The target was the response regulator receiver domain protein from Shewanella.

Target sequence: MSNILIVDDDVDFSEALLDSLSMLLSHYQFISCGESTQVFDLIYSLPVSLVITDMVMPDVEGIEIITRLKQDCPNIPIIAMSGGGRVGGSNYLILADALGTDAIFDKPLSVLDMSRKIEELLGSS

Starting minibinder: NFNSMNDKRDHLSPEEKRLVRKIVKILAKVMRKWSPEQQEEILRRLENSSSAFVREIGRQLREKLSQ

All structures and binding effects here are model predictions, and experiments might show otherwise.

## R18G and I26H

The predicted outcome of R18G and I26H, both in binder helix 1, was a loss of target engagement. Glycine gave up the salt bridge from R18 to target D59, and histidine lay against target V60 rather than E64. Binder L27 also lost target T67. Glycine's poor helix propensity may have contributed, but the starting sequence remained the working design.

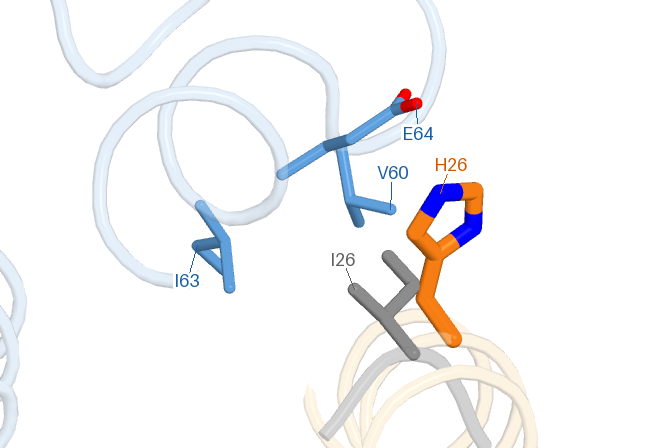
I26H beside target V60, I63 and E64, with the old side chain gray, the new one orange and target residues blue. In every panel, a dashed line is a polar contact in that particular model; the discussion ignores those that don't recur across predictions.

## V30T and F53S

When V30T and F53S were introduced, predicted binding weakened. In helix 1, valine had rested on target T67 and Q71, which threonine only grazed. In helix 3, serine traded phenylalanine's packing against target N91 and Y92 for a hydrogen bond to N91, probably poor compensation for the lost nonpolar surface.

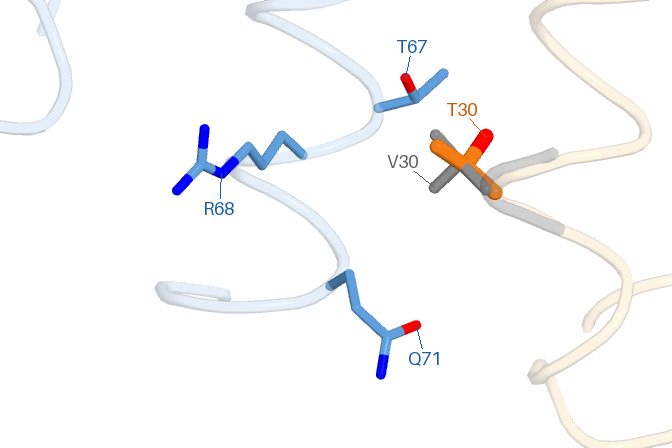
V30T with target T67, R68 and Q71.

## E16V and F53I

Weaker binding was computed for E16V and F53I. E16, in helix 1, had only brushed target N91, and valine made no lasting contact. Isoleucine at 53 scarcely reached N91 and lost target Y92, while binder I57 lost target L95. Hydrophobicity alone seemed insufficient to replace the ring.

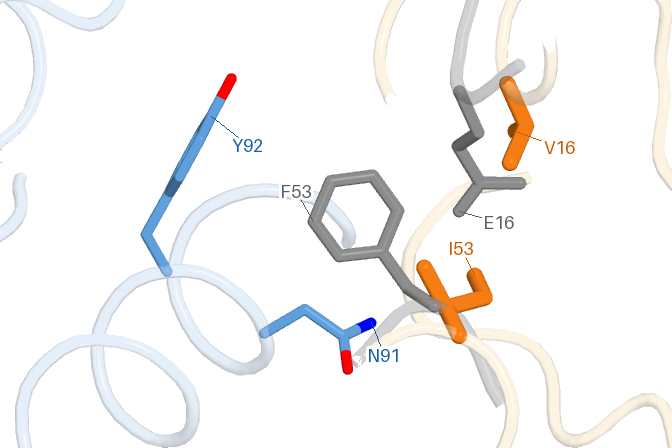
F53I and E16V with target N91 and Y92.

## Q38N and E56Q

The predicted affinity with Q38N and E56Q roughly equalled that of the working design, which was retained. These positions, in helices 2 and 3, had no stable target contact before or after. The salt bridge from binder R18 to target D59 disappeared, suggesting it was dispensable.

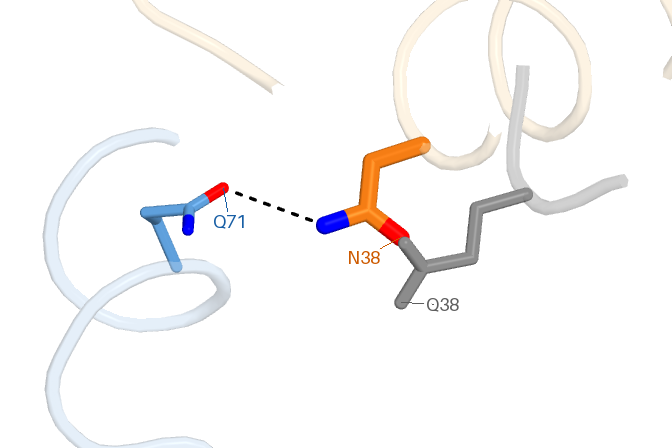
Q38N near target Q71.

## S50P and F53E

Carrying S50P and F53E, the binder formed a far weaker predicted interaction. Proline removed a faint contact between the loop before helix 3 and target I94. Glutamate hydrogen-bonded to target N91 but lost the ring's packing on N91 and Y92. Placing a charge on a surface that had accommodated an aromatic was plausibly costly, despite a new salt bridge from binder R45 to target D97.

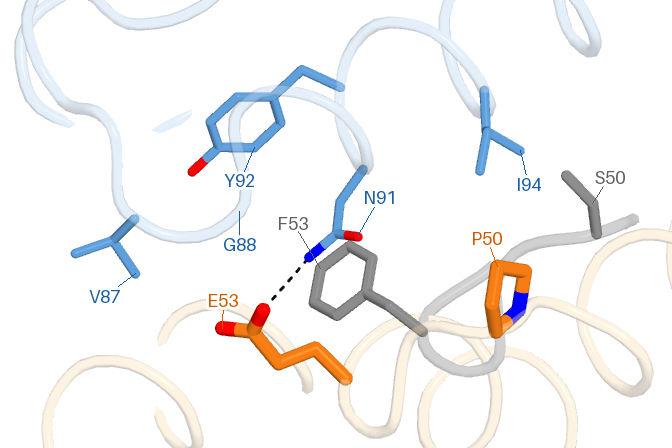
F53E and S50P with target V87, G88, N91, Y92 and I94.

## I23M and I26L

For I23M and I26L, the modelled outcome was a large loss. I23, in helix 1, had nestled against target V60, I63 and L95; methionine kept only L95 and added Y92. Leucine at 26 spread from target E64 to E61 and I63, and binder R18 and K22 both lost their salt bridges to target D59. Changing side-chain shape apparently disturbed the seating of the helix.

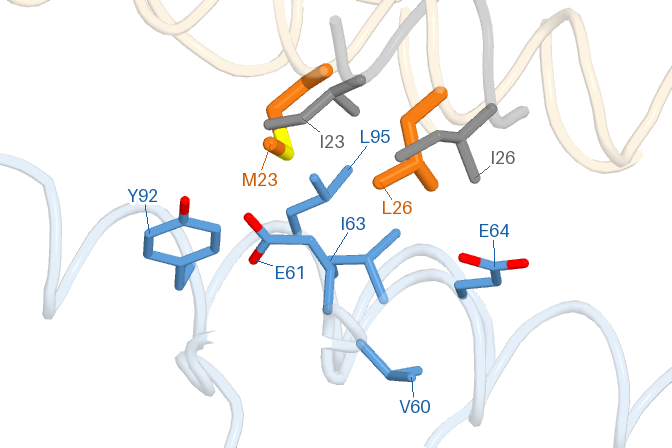
I23M and I26L with target V60, E61, I63, E64, Y92 and L95.

## N6S and R32K

With N6S and R32K introduced, predicted binding was essentially unchanged, and neither was kept. Position 6, in the N-terminal loop, and position 32, in helix 1, stayed out of steady contact with the target, consistent with their tolerance of conservative substitutions.

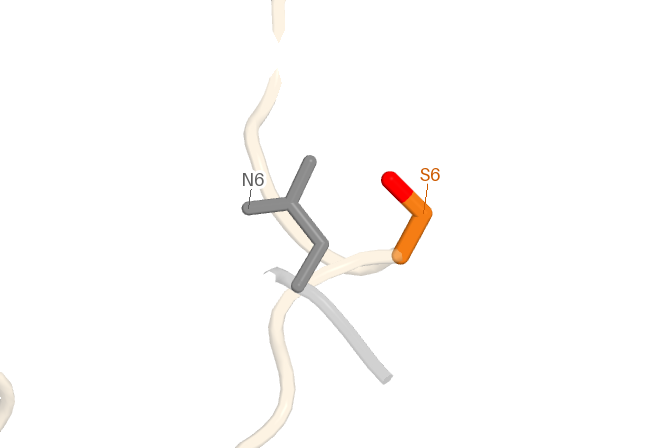
N6S, with the old binder laid onto the new pose and no target residue close enough to draw.

## W34Y and V54L

Far weaker binding was computed for W34Y and V54L. W34, in the loop after helix 1, had skimmed target T67 and Q71, while V54 in helix 3 had sat against target I94 and L95. Leucine may have been too long for that space, but the variant could not be placed reliably, leaving its contacts unknown.

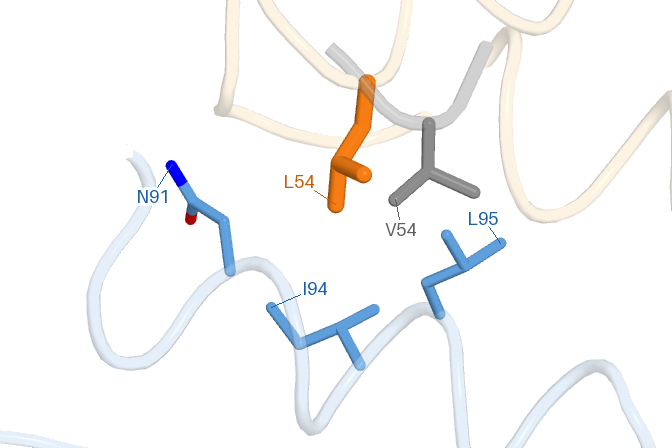
V54L with target N91, I94 and L95.

## V54I and I57V

The expected affinity with V54I and I57V trailed that of the working design. Isoleucine at 54 kept target L95 but exchanged I94 for N91, and the shorter valine at 57 no longer held L95. Binder S51 also lost its packing against I94. Helix 3 appeared sensitive even to small shifts in bulk.

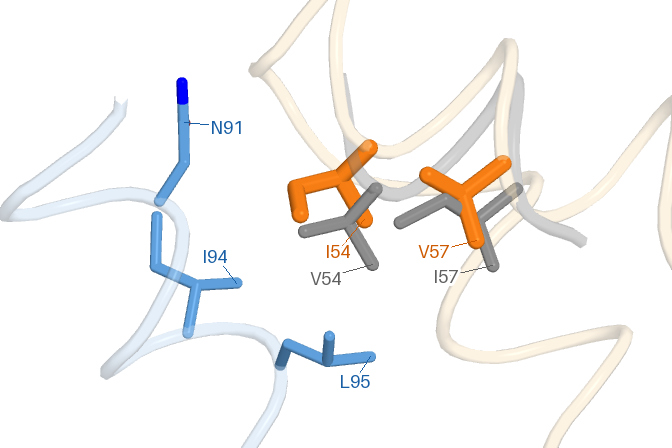
V54I and I57V with target N91, I94 and L95.

## I23Y and R45F

Carrying I23Y and R45F, the binder was predicted to interact far more weakly, and its position on the target was uncertain. Tyrosine may have crowded the patch of target V60, I63 and L95 that isoleucine had covered. In helix 2, phenylalanine's side chain could not reproduce the hydrogen bond from R45 to the backbone of target A98.

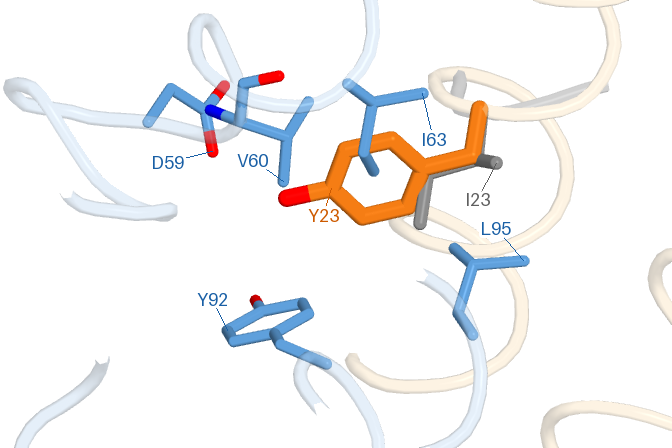
I23Y laid onto the earlier design's pose, with target D59, V60, I63, Y92 and L95.

## W34L and I42L

The computed outcome of W34L and I42L was a loss. Leucine at 34 kept only a glancing contact with target Q71, and leucine at 42, in helix 2, still met target L99 as isoleucine had. The clearer change was indirect: binder L27 lost target I63 and T67, suggesting that one or both original residues helped position helix 1.

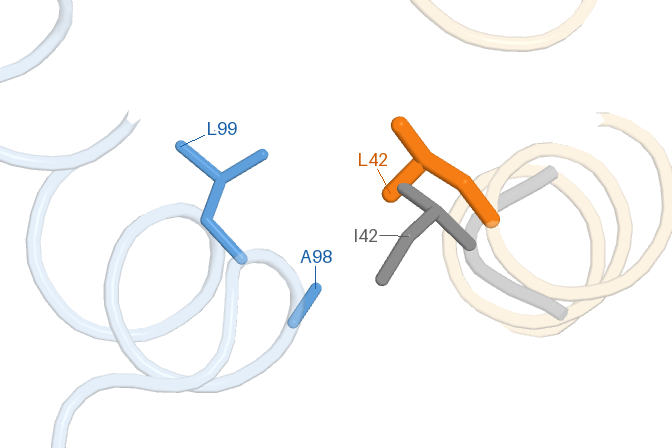
I42L with target A98 and L99.

## I23W and L46M

When I23W and L46M were introduced, predicted binding fell sharply, and no dependable binding mode emerged. L46, in helix 2, had only lightly touched target L95 and A98. As with methionine and tyrosine, a larger residue at 23 accompanied a large loss, pointing to limited room by target V60 and I63, although no variant changed 23 alone.

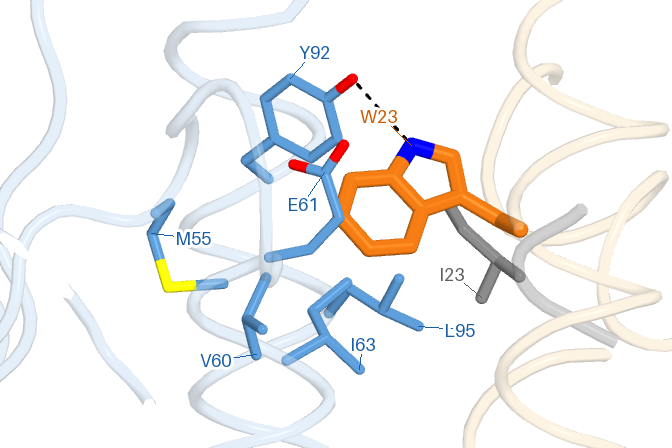
I23W with target M55, V60, E61, I63, Y92 and L95.

## L19Y and Q38A

Tighter binding was computed for L19Y and Q38A, and this variant became the working design. L19, in helix 1, had only skirted target D59, V60 and Y92. Tyrosine hydrogen-bonded to D59 and lay against D59, V60, R86 and V87, while binder R18 lost its salt bridge. Position 38 remained out of contact, though alanine may have favored helix 2. The gain could not be assigned to either substitution.

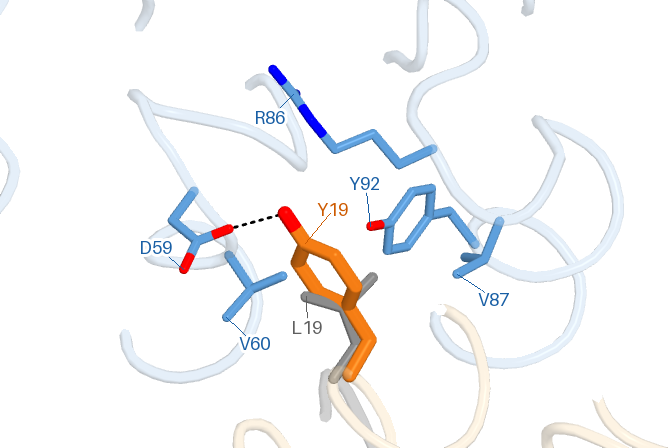
L19Y with target D59, V60, R86, V87 and Y92.

## F53Y and I57Q

The predicted affinity with F53Y and I57Q fell far below that of the new working design, and the variant's placement was unreliable. F53 had rested against target V87 and N91, and I57 against target L95. Both substitutions added polar groups to this face of helix 3, where burying them may have been unfavorable.

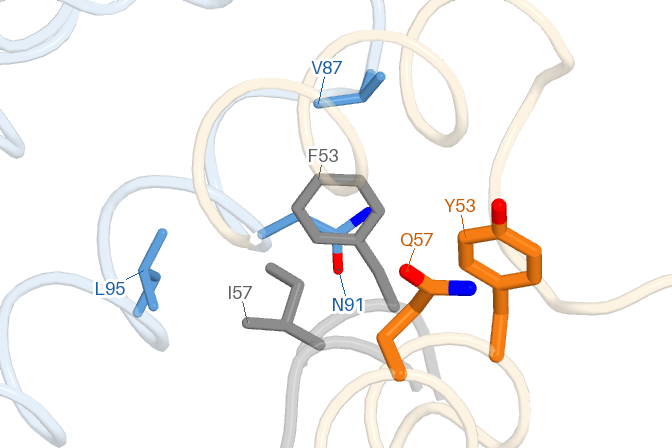
F53Y and I57Q laid onto the earlier design's pose, with target V87, N91 and L95.

## Y19A and K29R

Carrying Y19A and K29R, the binder formed a stronger predicted interaction, and this became the working design. Alanine gave up tyrosine's hydrogen bond and packing, only grazing target V87 and Y92, so those contacts were evidently not essential. Further along helix 1, arginine preserved lysine's salt bridge to target E64, and binder I23 gained target Y92. A smaller residue at 19 may have let the helix settle better, but the contacts did not clearly explain the gain.

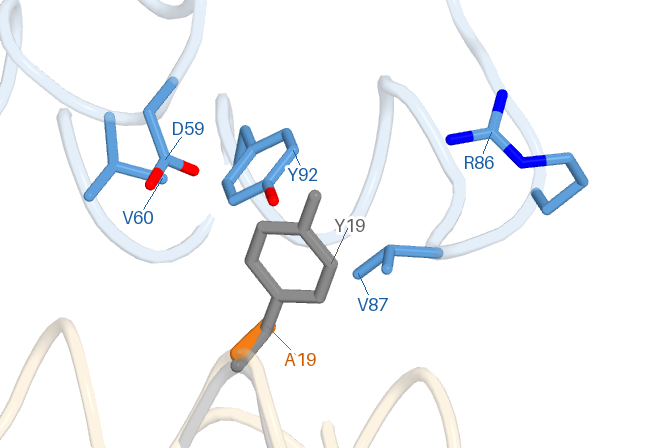
Y19A with target D59, V60, R86, V87 and Y92.

## K17R and L46E

For K17R and L46E, the predicted outcome was a large loss. Position 17, in helix 1, had no persistent target contact with either residue. Glutamate at 46 pressed against target L95, which leucine had only brushed. A carboxylate beside that hydrophobic side chain was the likelier cause, as it would be costly to strip of water.

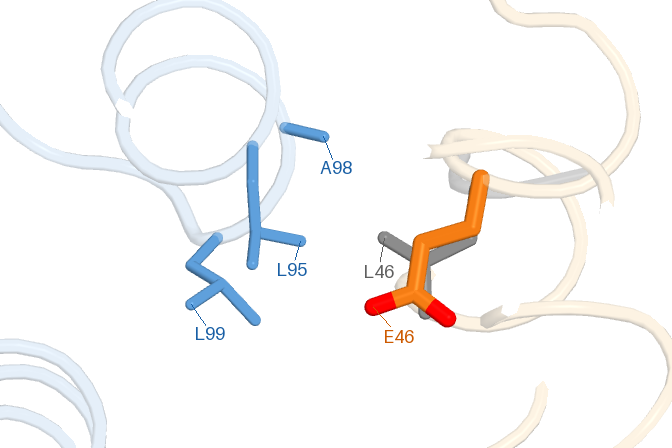
L46E with target L95, A98 and L99.

## I26T and S50P

With I26T and S50P introduced, predicted binding stayed about the same, and neither was kept. Threonine, β-branched like isoleucine, retained target E64 and added V60, while proline lightly met target I94. Binder I23 lost target Y92, and I42 lost target L99. The tolerance of proline here suggested that F53E had driven the earlier loss with S50P.

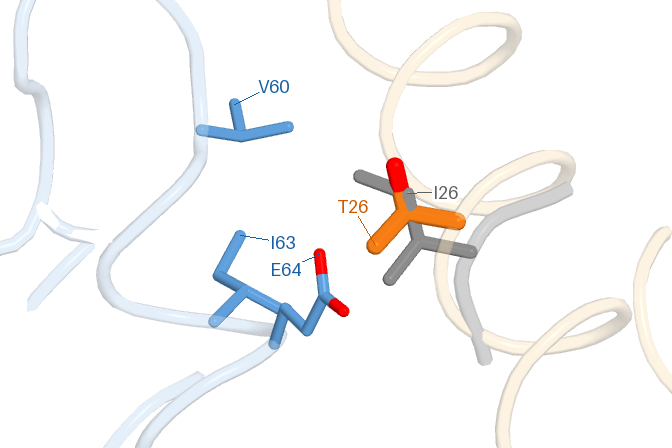
I26T with target V60, I63 and E64.

## What the predictions favored

The best design came from the Y19A and K29R variant. It differed from the start by L19A, K29R and Q38A, and was predicted to bind far better, with a confidently modelled interface.

Final sequence: NFNSMNDKRDHLSPEEKRAVRKIVKILARVMRKWSPEAQEEILRRLENSSSAFVREIGRQLREKLSQ

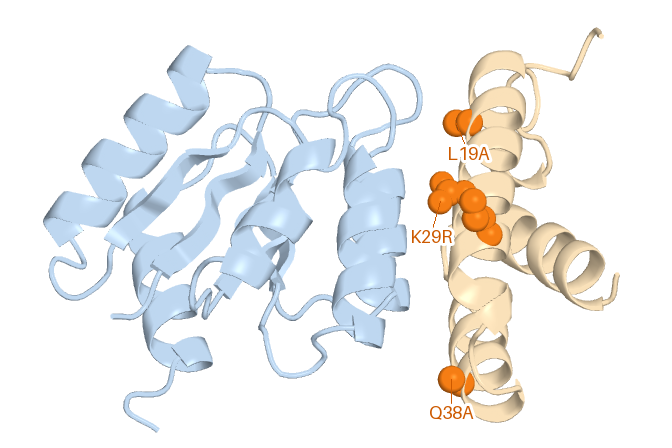
The final complex, with the target pale blue, the binder pale orange and side chains differing from the start as orange spheres.

The predictions favored closely fitted nonpolar side chains over target V60, I63, T67, I94, L95 and L99. Binder I23, L27, V30, I42, V54 and I57 supplied these, with F53 against target V87, N91 and Y92 and W34 against target T67 and Q71. Around this core, binder K22 and R29 paired with target D59 and E64, and binder S51 hydrogen-bonded to target N91. Alanine sufficed at 19, and β-branched residues fared best at 26.

Because substitutions came in pairs, the cautions for single positions were inferences. The predictions argued against enlarging I23 or V54, replacing F53, shortening I57, and putting polar or charged groups at 46 or 57, beside target L95.